# Substitutions in a minibinder against rubrerythrin

The target was rubrerythrin from Geothermobacter hydrogeniphilus.

Target sequence: MKTLTSEDIILQMVQMELQAMHFYQHAAGCLQDEDARFHFELLADEELEHARSFHALLPSPEAVSFEEMEQAPPQPCDEVDCAALAGFNQLQALEMALRLERKVEQDLRRRCETINDAQARAVLEKNIYSTEGHALLIAEDLERLRSSGTGS

Starting binder sequence: MPLRDFDDLSEEERLAIVREIRRLVEEGVDDDDDELLARLERKFGVTIPKDFFQRQLVILRKRRRRRRRRRRRRRRRRR

The predicted pose of the binder on its target:
Amino acid sequence: MKTLTSEDIILQMVQMELQAMHFYQHAAGCLQDEDARFHFELLADEELEHARSFHALLPSPEAVSFEEMEQAPPQPCDEVDCAALAGFNQLQALEMALRLERKVEQDLRRRCETINDAQARAVLEKNIYSTEGHALLIAEDLERLRSSGTGS
Amino acid sequence: MPLRDFDDLSEEERLAIVREIRRLVEEGVDDDDDELLARLERKFGVTIPKDFFQRQLVILRKRRRRRRRRRRRRRRRRR
């Protein structure tokens, strides 16, 4: 059985955050509420910075181009289908965003339990709090839009 | 009075904090960030991580500024 290297684990975290960035870039178009749409645009920028913070943990970051990773099409788990997202109403997009953020938080917390390097743990913990903040504000927007009926 | 740890709050309690931050930002409260944080900590009986609070403020203030700029442009175009 092949075991993941710490470099493989770091690259998995970079990819996870880049996938989140791509999701927010495409999903922003599903939102009619201007505040929620702007929030998704800001979240795309924040997920890019999360990915960059994990990339910096690589043993030789200069040997693995972050720009190439950022520009690569989301593969093979490209769940962002522009046609499918164009069919989402804004509540569906917010619900998917919330599930994504909670999944990312769970994954980061699990990795933090097994990683011993102090620098890596500090980056993980910062990203866990950031991810929790994302989820809470998305949940607040979702509740607001469900209650007001403006989500239609 | 001892303050509760933010990490021990339920999700519903954390959402209430986010809602209150949004309300204060929307009302245009221009208190100093440290005064706002202290006010929230007193209201909820909790120690709120400063980095979490400041990030929420940045996002919510940017959203408010963008909305106000769009409203000004729409009013000028309707005239």
């Amino acid at each position: 059985m092949k075991t993941l290297t710490s470099e493989d684990i770091i690259l998995q975290m970079v990819q996870m955050e880049l996938q989140a960035m791509h999701f927010y870039q495409h999903a922003a178009g599903c939102l009619q509420d201007e505040d929620a749409r702007f929030h998704f645009e800001l979240l795309a920028d924040e997920e890019l910075e999360h990915a960059r913070s994990f990339h910096a943990l690589l043993p030789s970051p200069e040997a693995v181009s972050f720009e190439e990773m950022e520009q690569a099409p989301p593969q093979p788990c490209d769940e962002v289908d522009c046609a499918a997202l164009a069919g989402f109403n804004q509540l569906q997009a917010l619900e998917m965003a919330l599930r994504l953020e909670r999944k990312v938080e769970q994954d980061l917390r699990r990795r933090c339990e097994t990683i011993n390097d102090a620098q890596a743990r500090a980056v993980l913990e910062k990203n866990i709090y950031s991810t929790e903040g994302h989820a809470l504000l998305i949940a607040e927007d979702l509740e607001r839009l469900r209650s007001s009926g403006t989500g239609s | 009075m001892p303050l509760r740890d933010f990490d021990d709050l339920s999700e519903e309690e954390r959402l209430a904090i986010v809602r209150e931050i949004r309300r204060l930002v929307e009302e245009g409260v221009d208190d100093d960030d440290d005064e706002l944080l202290a006010r929230l900590e007193r209201k909820f009986g909790v120690t709120i991580p400063k980095d979490f609070f400041q990030r929420q403020l940045v996002i919510l203030r940017k959203r408010r500024r963008r909305r106000r700029r769009r409203r000004r442009r729409r009013r000028r175009r309707r005239r």

All structures and binding effects described here were predicted by computation, not measured in experiments.

## R14Y

R14Y was predicted to weaken binding sharply relative to the starting design, the initial baseline. Arg14, in the binder's first helix, had rested against target Glu132 and Leu136 and formed a salt bridge with Glu132. The tyrosine variant could not be placed reliably, perhaps because a rigid, neutral ring suited this acidic spot poorly.

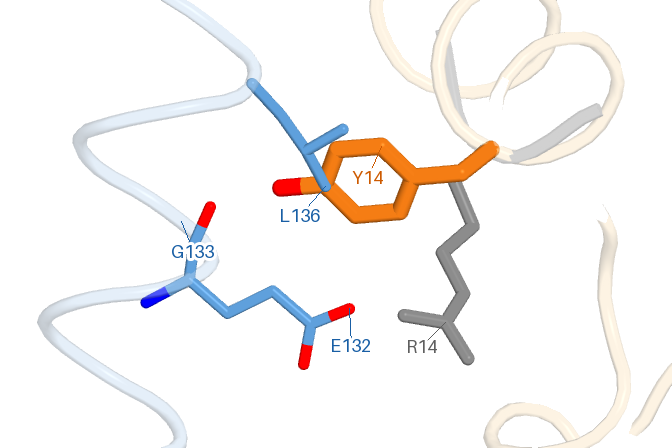
R14Y, overlaid on the earlier design's pose near target Glu132, Gly133 and Leu136, with the old side chain gray, the new one orange and target residues blue. Dashes in these pictures mark polar contacts in a single prediction; only those that persist from model to model count as bonds in the text.

## F52V

Predicted affinity decreased with F52V. Phe52, in the binder's third helix, had covered target Gly133 and Leu136. Glycine leaves room for a ring to lie close to a helix, and valine was probably too short to fill that space, although no dependable pose emerged to confirm this.

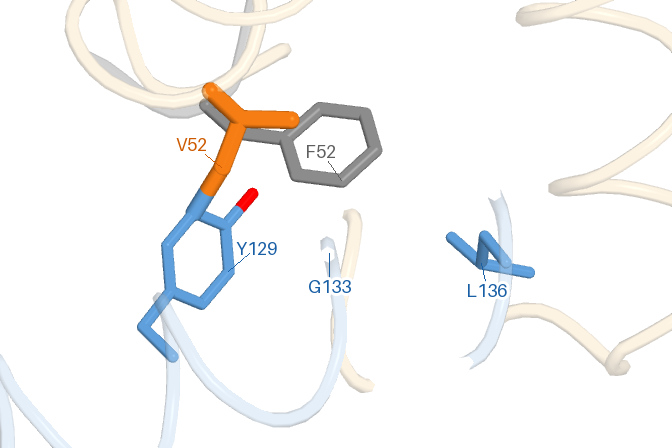
F52V beside target Tyr129, Gly133 and Leu136.

## L60N

L60N left predicted affinity essentially unchanged. Leu60, in the third helix, had touched target Leu137, whereas asparagine found no lasting partner. That hydrophobic contact appeared dispensable, and the baseline was kept.

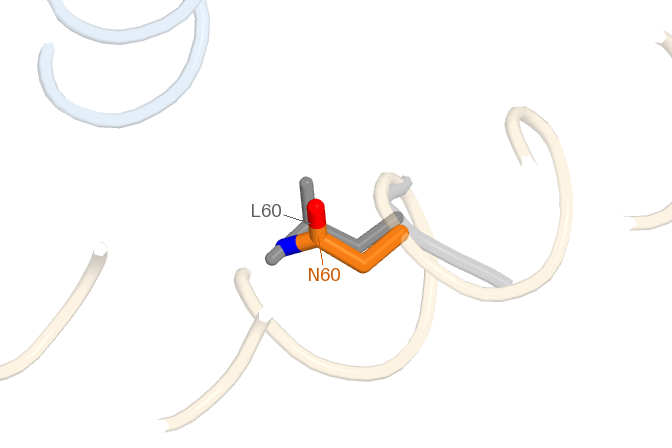
L60N, with the old binder overlaid on the new pose and no target residue near enough to draw.

## K62V

K62V was predicted to weaken binding. Lys62, further along the third helix, had laid its long side chain against target Phe38 and Leu42. Valine reached only Leu42 and also gave up the positive charge, so either loss could have mattered.

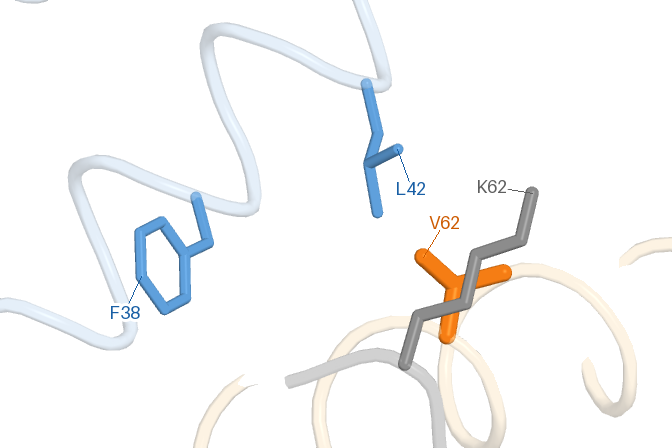
K62V beside target Phe38 and Leu42.

## E11R

With E11R, predicted affinity fell. Glu11, in the binder's first helix, had formed a salt bridge with target Arg102. The substitution put two positive charges together there, probably turning attraction into repulsion. Binder Ile59 also lost contact with target Leu137.

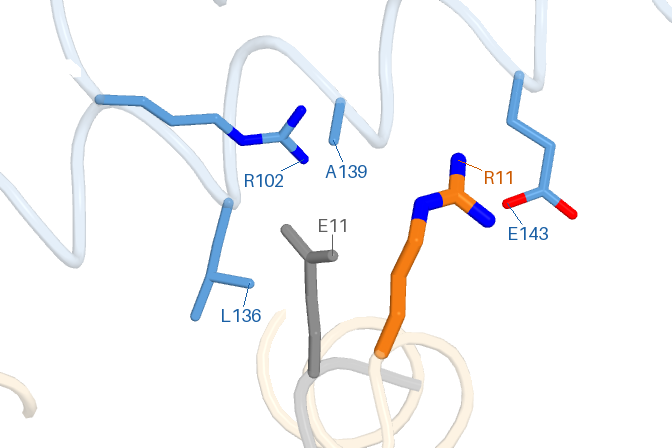
E11R with target Arg102, Leu136, Ala139 and Glu143.

## K62H

K62H lowered predicted affinity. Histidine kept the lysine's contacts with target Phe38 and Leu42, and binder Ile59 gained one with Leu42. The contacts therefore did not explain the decline, though histidine's mostly neutral state may have contributed.

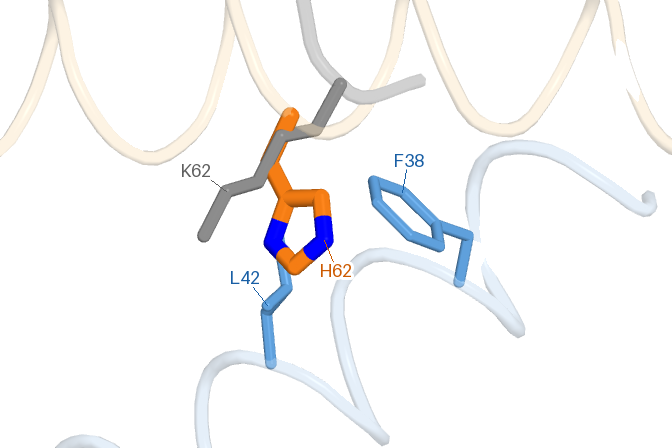
K62H next to target Phe38 and Leu42.

## F52W

F52W was predicted to weaken binding. The larger ring settled against target Tyr129 instead of Gly133 and Leu136, and binder Gln56 lost its hydrogen bond to the Gly133 backbone. Taken with the valine result, this suggested a site that fitted phenylalanine better than either a smaller or a larger side chain.

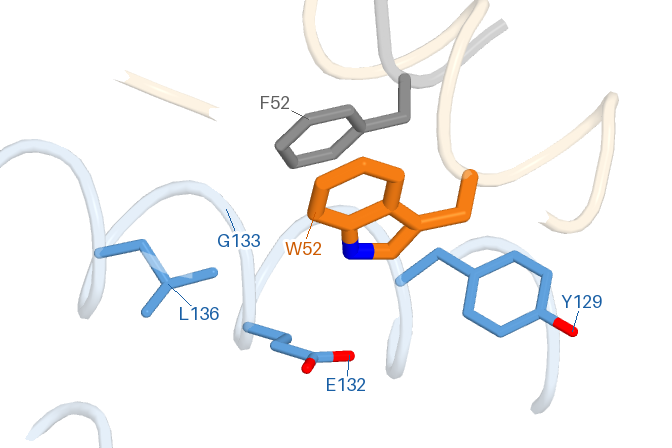
F52W among target Tyr129, Glu132, Gly133 and Leu136.

## K62I

Predicted affinity dropped steeply with K62I. No trustworthy pose remained to compare with the lysine's fit against target Phe38 and Leu42. Isoleucine is uncharged and β-branched, like valine, but why it fared so much worse was unclear.

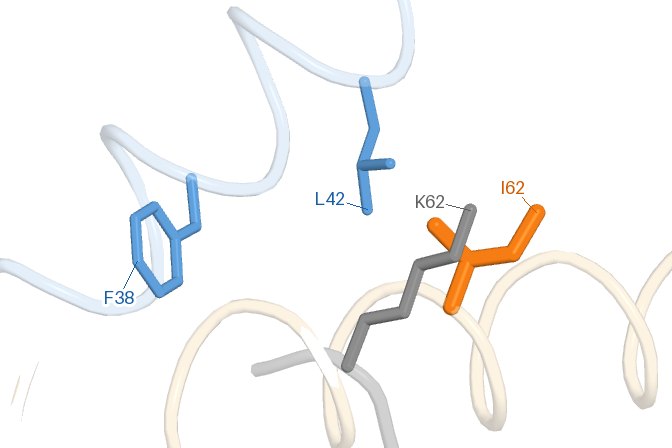
K62I near target Phe38 and Leu42.

## K62M

K62M also decreased predicted affinity. Methionine, long and flexible like lysine, preserved the contacts with target Phe38 and Leu42, while binder Ile59 picked up target Leu42 and binder Arg63 picked up target His39. Every replacement for Lys62 had removed its charge, so attraction to this acidic target helix was a plausible common factor, even though Lys62 showed no salt bridge.

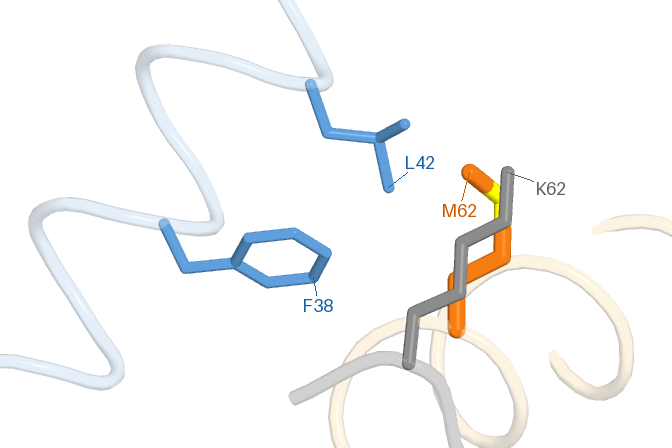
K62M against target Phe38 and Leu42.

## R19K

R19K made little difference to predicted affinity and was not adopted. Lysine at this first-helix position maintained the arginine's salt bridge to target Glu143 and added contact with Glu140. Either positive side chain seemed adequate.

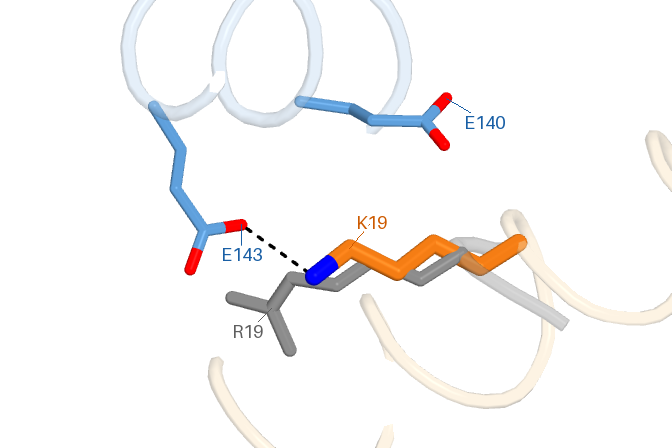
R19K beside target Glu140 and Glu143.

## R22N

Predicted binding was about the same with R22N, so the baseline stood. Arg22, in the first helix, had paired with target Glu140 but also sat close to the positive target Arg144. Asparagine engaged neither consistently. Losing an attraction and a repulsion together may have roughly balanced out.

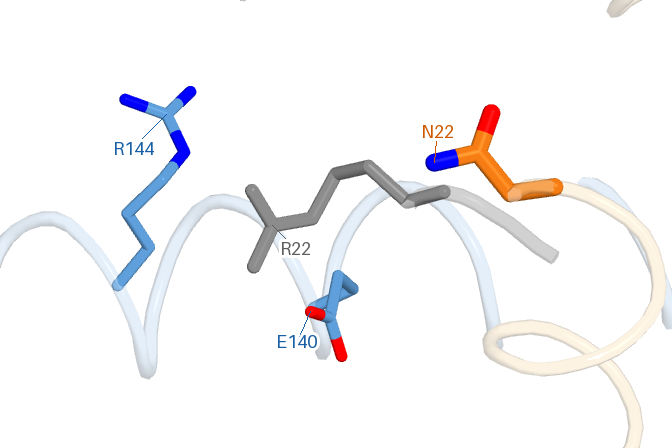
R22N near target Glu140 and Arg144.

## E11I

E11I was predicted to weaken binding. In place of the glutamate's salt bridge to target Arg102, isoleucine only grazed Arg102 and Leu136. Since both reversing and removing the charge had been unfavorable, the ion pair itself probably mattered.

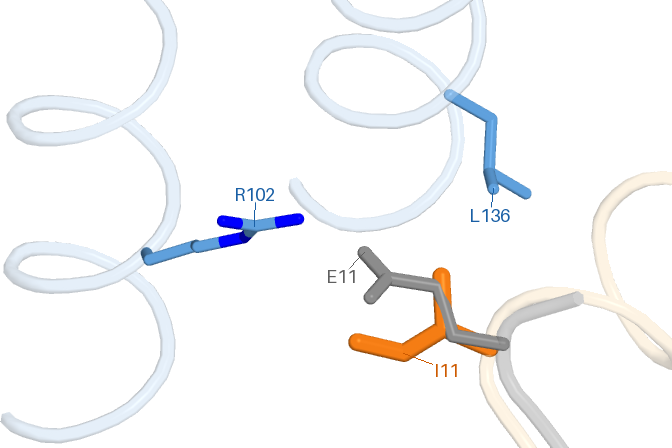
E11I beside target Arg102 and Leu136.

## R14K

R14K was predicted to strengthen binding substantially and became the new baseline. Lysine retained the arginine's contacts with target Glu132 and Leu136, including the Glu132 salt bridge. Elsewhere, binder Arg66 gained contact with target Leu42 and a salt bridge to Asp45, binder Arg63 reached target His39, and binder Arg70 stopped resting on target Glu34.

The local contacts did not account for so large a gain. Given the tyrosine result, one reading was that this site preferred a flexible positive side chain, with the slimmer lysine letting the binder seat better.

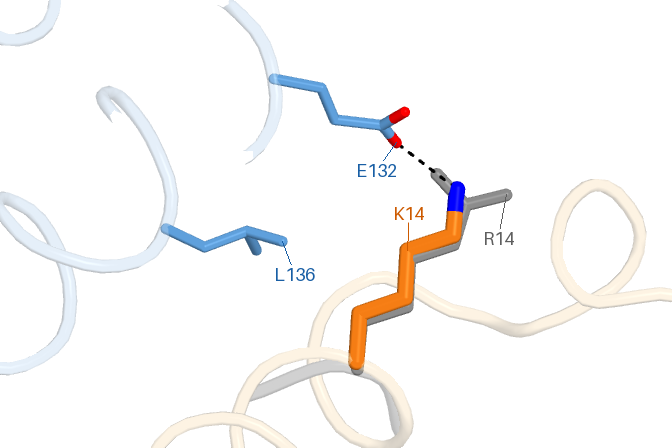
R14K against target Glu132 and Leu136.

## D51E

Added to the R14K baseline, D51E reduced predicted affinity. Both acids at this third-helix position touched target Lys126. The extra methylene may have shifted the binder, since its Leu15 lost contact with target Glu140 and its Gln56 no longer nestled against target Gly133. New salt bridges also appeared elsewhere, however, leaving the cause uncertain.

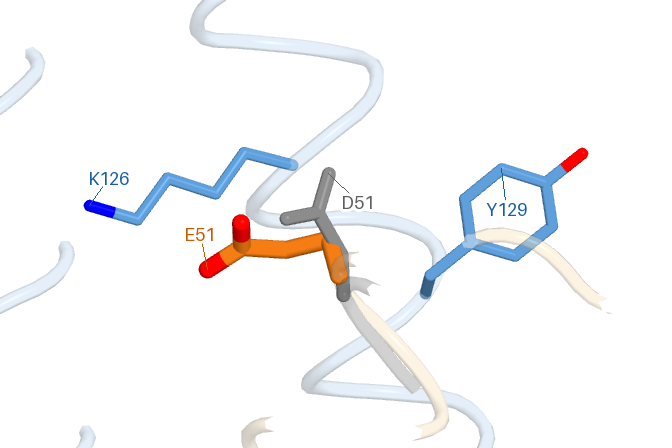
D51E near target Lys126 and Tyr129.

## R63F

R63F had no clear effect on predicted affinity and was not carried forward. Arg63, in the third helix, had lain against target Asp35, Phe38 and His39 and hydrogen-bonded to His39. Phenylalanine lost that bond but covered the same residues plus Leu42, so added hydrophobic contact may have compensated.

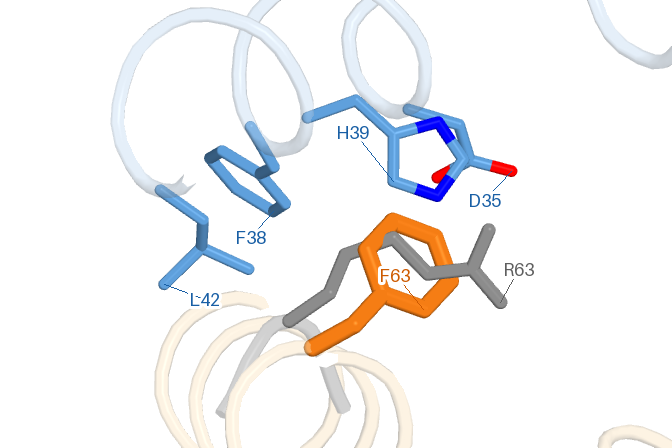
R63F among target Asp35, Phe38, His39 and Leu42.

## F6M

Predicted affinity decreased with F6M. Phe6, in the binder's N-terminal loop, had only brushed target Tyr129 and Glu132, and methionine only brushed Leu136. However, binder Asp7 lost its hydrogen bond to target Tyr129, and binder Lys14 no longer lay snugly against target Glu132. The ring may have helped position these residues.

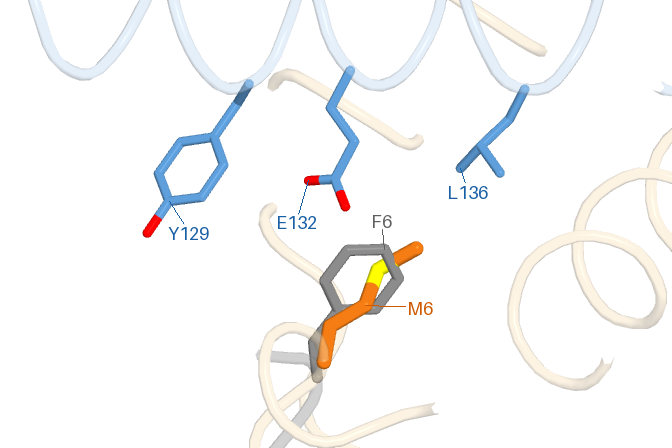
F6M near target Tyr129, Glu132 and Leu136.

## R66Y

R66Y left predicted affinity roughly level, and the baseline was retained. Arg66, in the third helix, had touched target Phe38 and Leu42 and formed salt bridges with Glu41 and Asp45. Tyrosine kept only the Phe38 contact. New salt bridges from binder Asp7, Arg19 and Arg63 to target Arg109, Glu140 and Asp35, respectively, may have offset the losses.

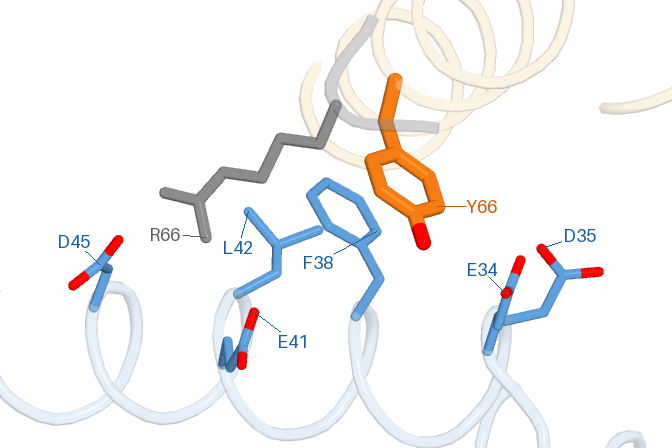
R66Y with target Glu34, Asp35, Phe38, Glu41, Leu42 and Asp45.

## Q56V

Q56V was predicted to strengthen binding and joined R14K in the baseline. Gln56, in the third helix, had touched target Gly133 and hydrogen-bonded to its backbone. Valine kept the contact without the bond. Binder Val18, Arg22 and Phe52 gained contacts with target Glu140, Arg144 and Glu132, respectively, while binder Arg63 and Arg66 lost some of theirs. A compact nonpolar side chain may have let the helices settle together more favorably over the glycine.

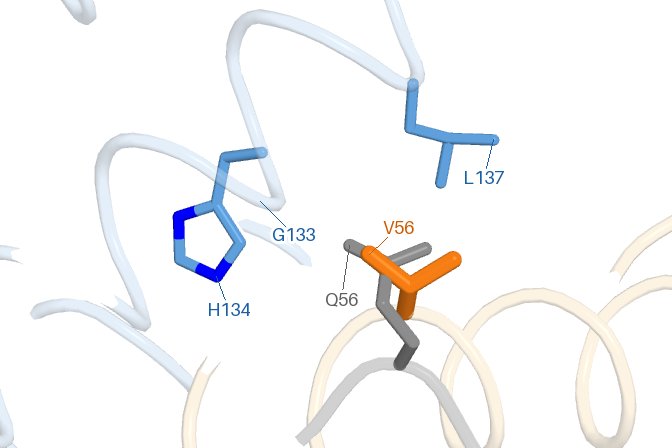
Q56V beside target Gly133, His134 and Leu137.

## The final design

The best design was R14K+Q56V, with a confidently modelled interface and much higher predicted affinity than the starting binder.

Final binder sequence: MPLRDFDDLSEEEKLAIVREIRRLVEEGVDDDDDELLARLERKFGVTIPKDFFQRVLVILRKRRRRRRRRRRRRRRRRR

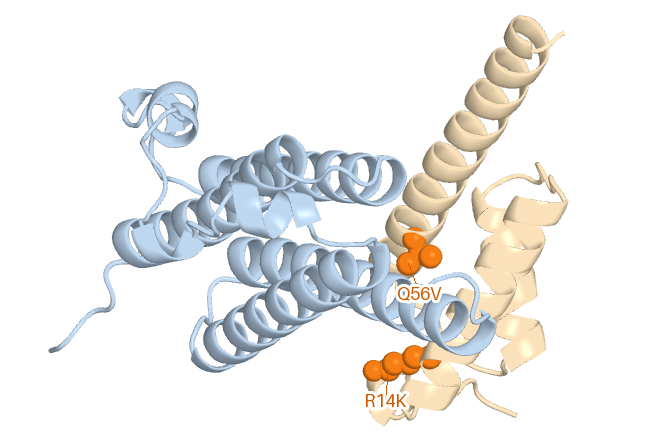
The whole final complex, with the target pale blue, the binder pale orange and the side chains that differ from the start shown as orange spheres.

## What the predictions favored against this target

The predictions favored a nonpolar center framed by complementary charges. Binder Leu15, Val18, Phe52, Val56 and Ile59 covered the target helix around Gly133, Leu136 and Leu137. Position 52 did best with phenylalanine, and position 56 preferred valine to glutamine. Leu15, Val18 and Ile59 were never varied, so their importance was inferred from contacts alone.

Around that center, the models preferred lysine at binder position 14 facing target Glu132, glutamate at 11 facing target Arg102, aspartate at 51 beside target Lys126, and lysine at 62 by target Leu42. Binder Phe6 was worth keeping despite its marginal contact. Binder positions 19, 22, 60, 63 and 66 each tolerated the one substitution tried.

The changes to avoid, by these predictions, were tyrosine at 14, loss of the charge at 11 or 62, a smaller or larger side chain at 52, a longer acid at 51, and methionine at 6.